The starting design, an 81-residue minibinder, sits against a bacterial WGR domain-containing protein with a short strand paired to the target's sheet and two helices laid across the neighbouring surface. All structures and binding changes described here are computed, not measured.

Target: MARVKVLNEVKSSEIFENVGSWDLCLQEVLYVYDEGNPEEGFRFIYRKENGNLQAARGQARIPSLDKAEKLIEEARNRGWGNNKY

Starting design: AGDWTPLYDGKTPGAASEEPELVGNLQSLYAIIRLVRRALREARNGPAADRRLYRMFIRLFRRTARRLRRMIRRARAAAAQ

Predicted starting complex, target first:
């Protein structure tokens, strides 16, 4: 069974006022497998209104490039990609 | 509460019925990669940390694109059976 550990997250709700029912998020993740080395990654994924993540085969469909761009910029501003752990 | 998710939502990867969604995800991902490549070009005289992060996004998103392309090929092969 493969699992995904969320290391960092930027939510659309943190930078936009009107995100609708599902909250598009950019996540820094670690993919953890039963065997083999973990792999780092970035993904887009939705959180539902109850806060639970919607499974999307590892990558959500992106309805708006403008939102994706702003999420990436916020991750840059937060200093993602350094070894804070 | 943990920050864990399943990697897969219980559907068989690469089944023929998945092709339209996989193609849509791949097209969105290509558009994101182009957007990040533009951001990297605009940051050519900016902080090195920003350029490193943009290059990392490009590398890791390209890895995901390769995985999606393999899944699309499997879905197409299944439809041809």
């Amino acid at each position: 069974m493969a699992r995904v550990k969320v290391l960092n997250e930027v939510k659309s709700s943190e930078i936009f006022e009107n995100v609708g029912s599902w909250d598009l998020c950019l996540q820094e993740v670690l993919y953890v497998y039963d065997e083999g080395n973990p792999e780092e990654g970035f993904r887009f994924i939705y959180r539902k209104e109850n806060g639970n993540l919607q499974a999307a085969r590892g990558q959500a469909r992106i309805p708006s490039l403008d939102k994706a761009e702003k999420l990436i910029e916020e991750a840059r501003n937060r200093g993602w990609g350094n070894n804070k752990y | 509460a943990g920050d864990w998710t399943p990697l897969y939502d219980g559907k068989t990867p690469g089944a023929a019925s998945e092709e339209p969604e996989l193609v849509g995800n791949l097209q969105s991902l290509y558009a994101i990669i182009r957007l990040v490549r533009r951001a990297l070009r605009e940051a050519r005289n900016g902080p090195a940390a920003d350029r490193r992060l943009y290059r990392m996004f490009i590398r890791l998103f390209r890895r995901t694109a390769r995985r999606l392309r393999r899944m699309i090929r499997r879905a197409r092969a299944a439809a041809a059976q």

Binder residues Asp3, Thr5 and Leu7 form backbone hydrogen bonds with the target's N-terminal segment. The first helix runs from the target's Arg57 loop to its Leu65 and Glu69, and the second covers target Phe42, Phe44, Ile72 and Arg76. Each design modifies the running best, initially this one, and its replacements carry forward only if predicted binding improves.

The first design carries Thr5→Trp, replacing a strand residue that hydrogen-bonds to target Arg43 and rests on target Leu53. Predicted affinity matches the running best. Tryptophan keeps the backbone pairing and gives up the Arg43 bond while reaching target Asn52, possibly an even trade.

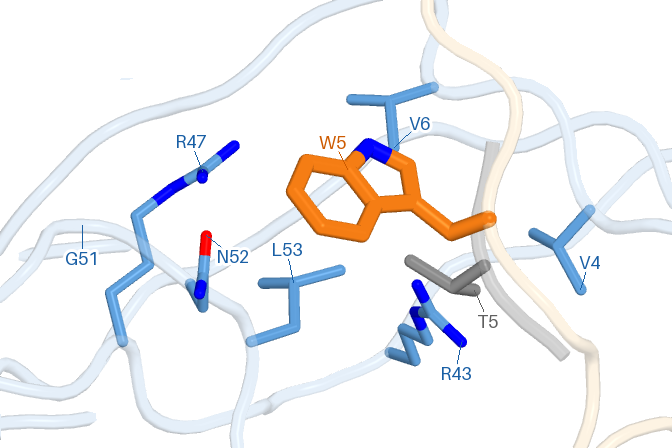
Thr5→Trp near target Arg43, Asn52 and Leu53, with the old side chain gray, the new one orange and target residues blue. Only one of the repeated predictions is pictured each time, with dashes for its possible hydrogen bonds; some don't hold up in repeat predictions, and the text doesn't count them.

Trp4→Asp and Phe61→Lys come together. In the strand, Trp4 lies against target Arg3, Val4, Lys5 and Val32; in the second helix, Phe61 meets target Phe42 and Phe44. The prediction is strongly unfavorable, and no reliable pose emerges. Putting charges where aromatic rings were packed is probably costly, though the pairing hides each replacement's share.

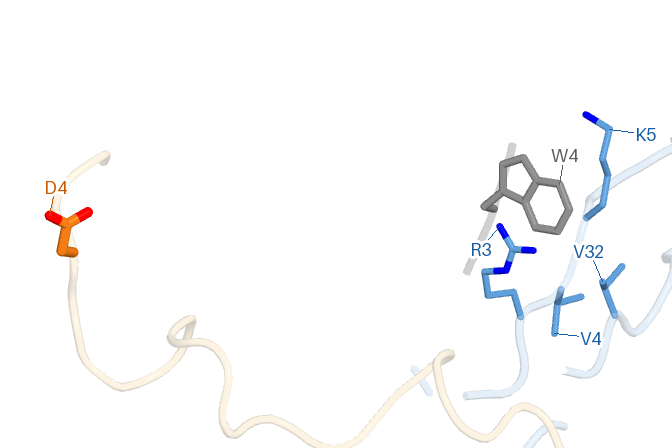
Trp4→Asp, overlaid on the earlier pose, beside target Arg3, Val4, Lys5 and Val32.

Leu7→Val shortens a loop residue that touches target Ala2, Val4 and Tyr31. The variant and the running best are predicted to bind about equally. Valine retains these partners and the backbone bond to Ala2, so the smaller hydrophobic group seems sufficient.

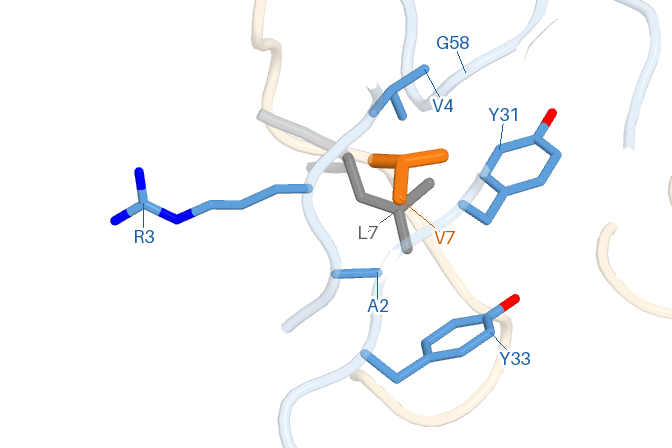
Leu7→Val among target Ala2, Val4 and Tyr31.

Binder Phe57, in the second helix, contacts target Leu26, Phe42 and Ile72. With Phe57→Met in the binder, modelled affinity rises, and this design becomes the running best. Methionine keeps Phe42 and Ile72 but loses Leu26, and the first helix sheds some packing. A flexible chain may fit more easily between the target's sheet and helix, but the contacts alone do not explain the gain.

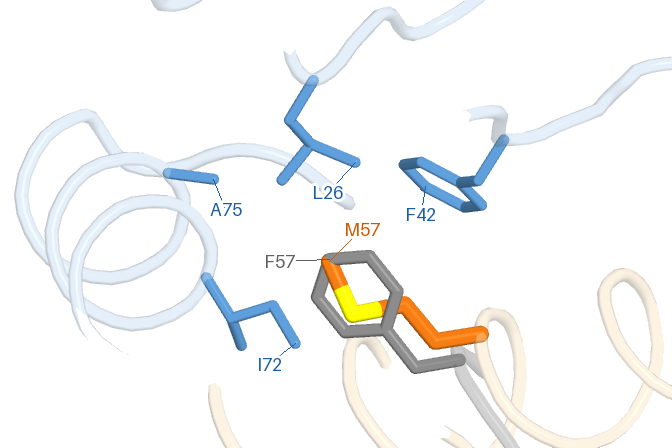
Phe57→Met among target Leu26, Phe42, Ile72 and Ala75.

Gly2→Ala alters a loop residue with no stable partner, while Tyr54→Arg replaces a second-helix ring that lies against target Arg76 and hydrogen-bonds to it. In the calculation, the pair appears to compromise binding severely, leaving no dependable pose. Repulsion between the arginines is plausible, although neither replacement is tested alone.

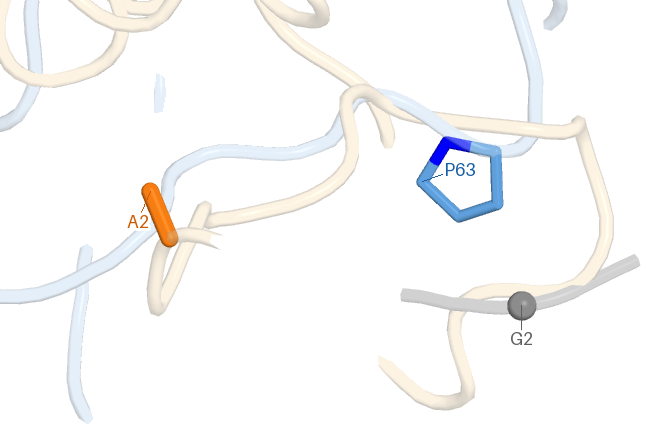
Gly2→Ala, overlaid on the earlier pose, with target Pro63.

Phe61→Tyr adds a hydroxyl to the ring that meets target Phe42 and Phe44. In silico, this looks like a major downgrade. The binder can no longer be placed with confidence, perhaps because this nonpolar site offers the hydroxyl neither room nor a partner.

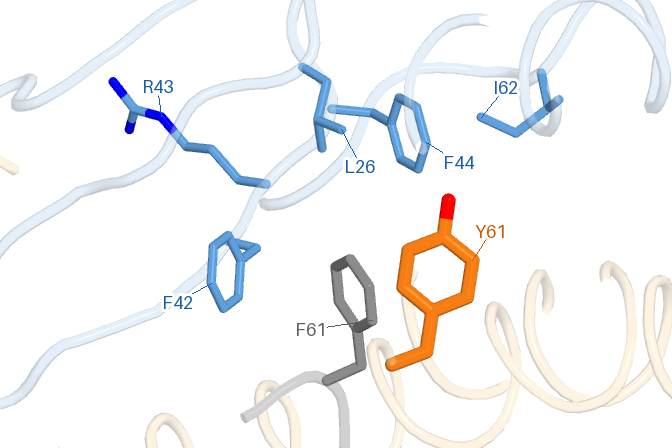
Phe61→Tyr near target Leu26, Phe42, Phe44 and Ile62.

Tyr8→Phe removes the hydroxyl from a loop residue that only grazes target Ala55 through Gly58. Computed affinity is level with the running best. Phenylalanine settles against target Arg57, while salt bridges to target Arg76 and Glu39 lapse elsewhere; these changes may cancel.

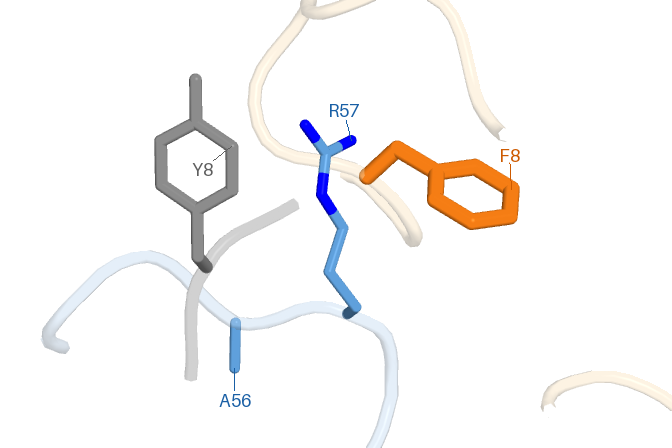
Tyr8→Phe beside target Ala56 and Arg57, with the old binder overlaid on the new pose.

Pro6→Asp puts a charge at a strand position with no persistent target contact. The predicted effect is negligible. Aspartate merely brushes target Ala2, suggesting that this side chain lies largely outside the interface.

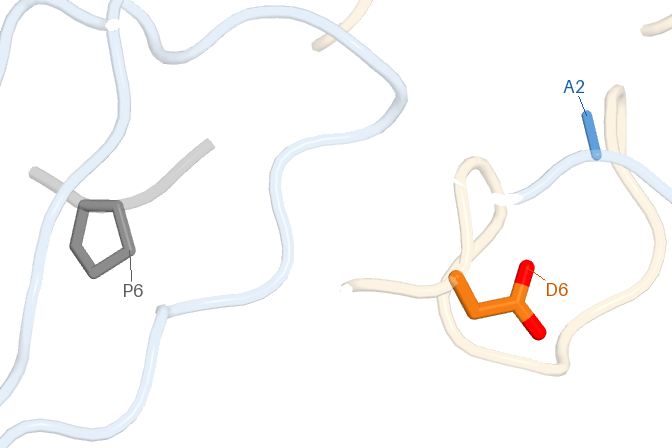
Pro6→Asp beside target Ala2, with the old binder overlaid on the new pose.

Leu53→Gly removes a second-helix side chain nestled against target Phe42, Arg76 and Trp80. The variant is predicted to bind far more weakly than the running best. Glycine only skims the surface, and binder Tyr54 loses its hydrogen bond to Arg76. Lost hydrophobic packing is the likely cause, perhaps compounded by a less stable helix.

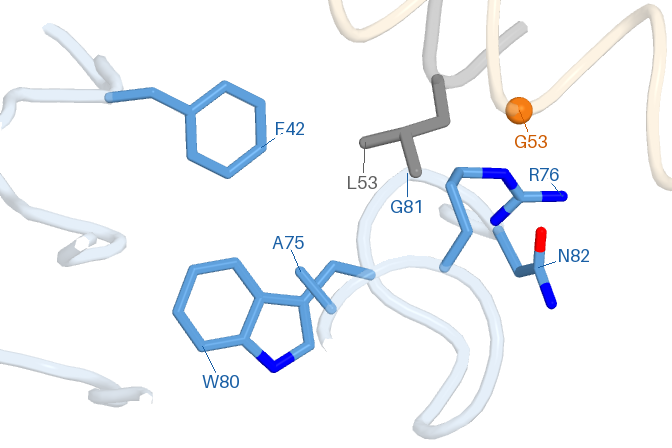
Leu53→Gly facing target Phe42, Arg76 and Trp80.

Binder Ala31, in the first helix, touches target Leu65. When Ala31→Tyr is introduced, predicted affinity falls. Tyrosine still touches only Leu65, and binder Ile32 regains contact with target Ile62. These contacts offer no clear explanation, though the ring may be too bulky for a close approach.

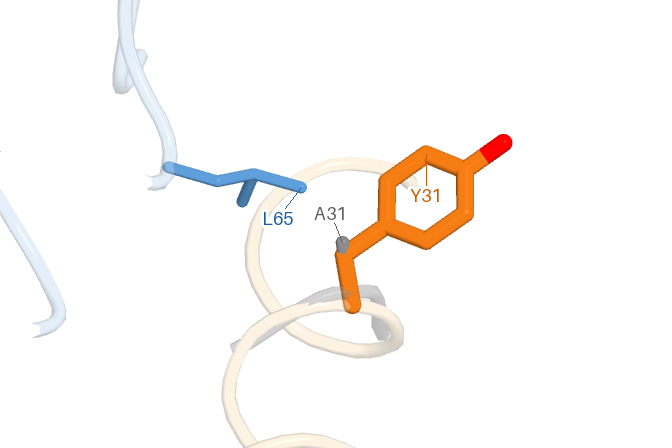
Ala31→Tyr beside target Leu65.

Tyr8→Thr and Tyr54→Trp change, respectively, the residue skirting the target's Arg57 loop and the one hydrogen-bonded to target Arg76. As modelled, they appear to compromise binding greatly, and no trustworthy pose results. Tryptophan may be unable to reproduce tyrosine's fit against Arg76, but losing the ring at binder position 8 could also matter.

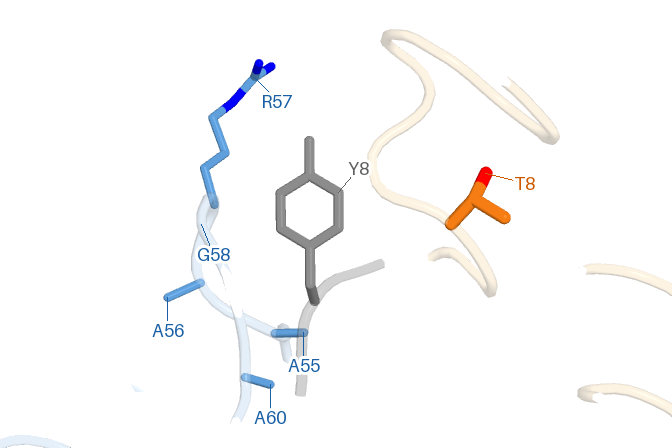
Tyr8→Thr, overlaid on the earlier pose, beside target Ala55, Ala56, Arg57 and Gly58.

Leu53→Val places a shorter hydrophobic group where leucine meets target Phe42, Arg76 and Trp80. Computationally, it looks like a steep downgrade. Of those partners, valine reaches only Arg76. Together with the glycine variant, this suggests that the site needs leucine's reach to engage the aromatic residues.

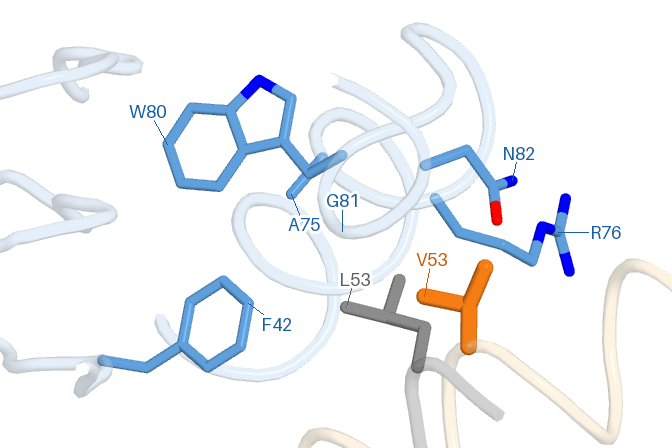
Leu53→Val facing target Phe42, Arg76 and Trp80.

Glu21→Gln neutralizes a first-helix residue with no lasting target contact. Expected affinity stays close to the running best. Glutamine finds no partner either, so the charge here probably matters little.

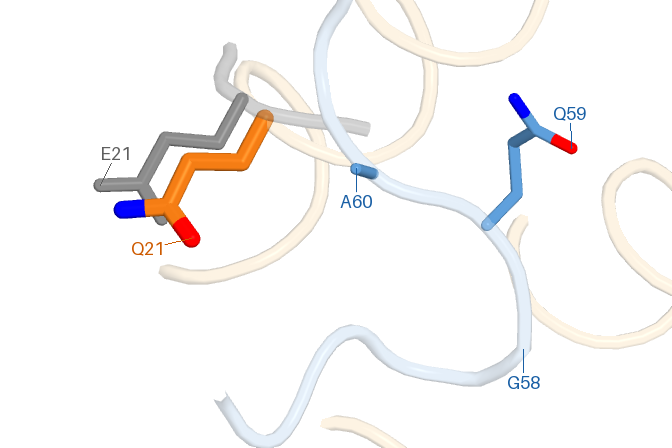
Glu21→Gln with target Gly58, Gln59 and Ala60.

Ala49→Asn enlarges a second-helix residue just within reach of target Asn82. The model predicts essentially no effect. Asparagine does lie against Asn82 and hydrogen-bond to it, but such a peripheral bond may only repay the cost of displacing water.

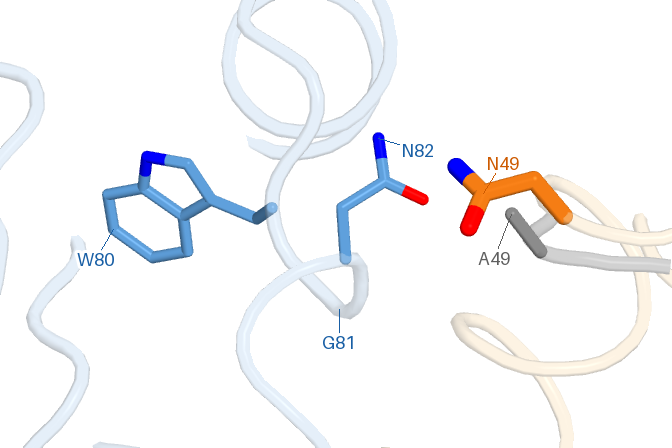
Ala49→Asn near target Trp80, Gly81 and Asn82.

Phe61→Val exchanges the ring against target Phe42 and Phe44 for a small branched group. The variant is expected to bind much more weakly than the running best, and its pose is uncertain. Valine presumably underfills the site; with tyrosine also disfavored, both size and a nonpolar ring seem important.

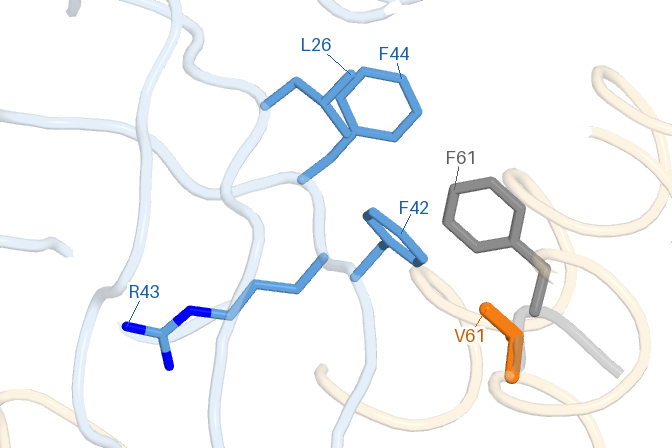
Phe61→Val near target Leu26, Phe42 and Phe44.

Binder Leu60, in the second helix, lies across the target strand at Glu40, Gly41 and Phe42. With Leu60→Ser, predicted affinity rises sharply, and serine joins Met57 in the running best. It stays against Gly41 and hydrogen-bonds to the Phe42 backbone, while binder Met56 gains contact with target Glu40. A small polar group probably suits this accessible backbone better than leucine, outweighing some lost contact with target Arg76 and Glu39.

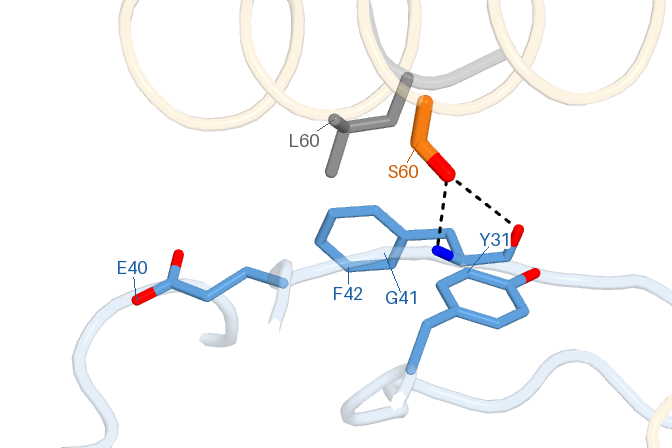
Leu60→Ser against target Glu40, Gly41 and Phe42.

Asp3→Glu lengthens a strand residue whose backbone pairs with target Val6, and Gly14→Val adds a side chain at a loop position with no regular partner. In the prediction, the pair appears to boost binding, and both are kept. Glutamate preserves the pairing, rests on target Val6 and Leu53, and forms a salt bridge with target Arg47. Valine scarcely reaches target Arg57, but the backbone of neighbouring binder Pro13 now hydrogen-bonds to that arginine. Either the longer acid or an adjusted loop could be responsible.

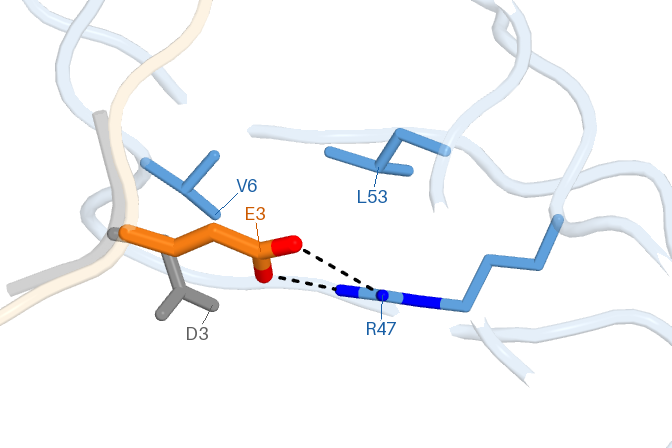
Asp3→Glu near target Val6, Arg47 and Leu53.

This last design is the best overall. It carries Asp3→Glu, Gly14→Val, Phe57→Met and Leu60→Ser, has a confidently modelled interface, and is predicted to bind far better than the start.

Final design: AGEWTPLYDGKTPVAASEEPELVGNLQSLYAIIRLVRRALREARNGPAADRRLYRMMIRSFRRTARRLRRMIRRARAAAAQ

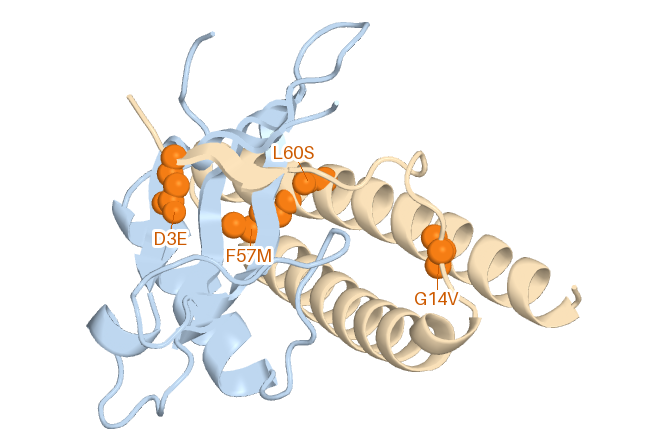
The final complex, with the target pale blue, the binder pale orange and side chains that differ from the start as orange spheres.

Against this target, the predictions favor a binder that pairs with the N-terminal strand and fits a helix closely around target Phe42. On that helix they favor phenylalanine at 61, leucine at 53, methionine over phenylalanine at 57, and a small hydrogen-bonding serine at 60. Binder Trp4 and Tyr54 seem worth retaining, and Glu3 with Val14 worth including, although the evidence for all of these comes from paired replacements. Binder positions 5, 6, 7, 8, 21 and 49 tolerate the single replacements tried, without predicted benefit. The changes to avoid are shortening residue 53, shrinking or adding polarity to residue 61, and placing a bulky ring at binder position 31.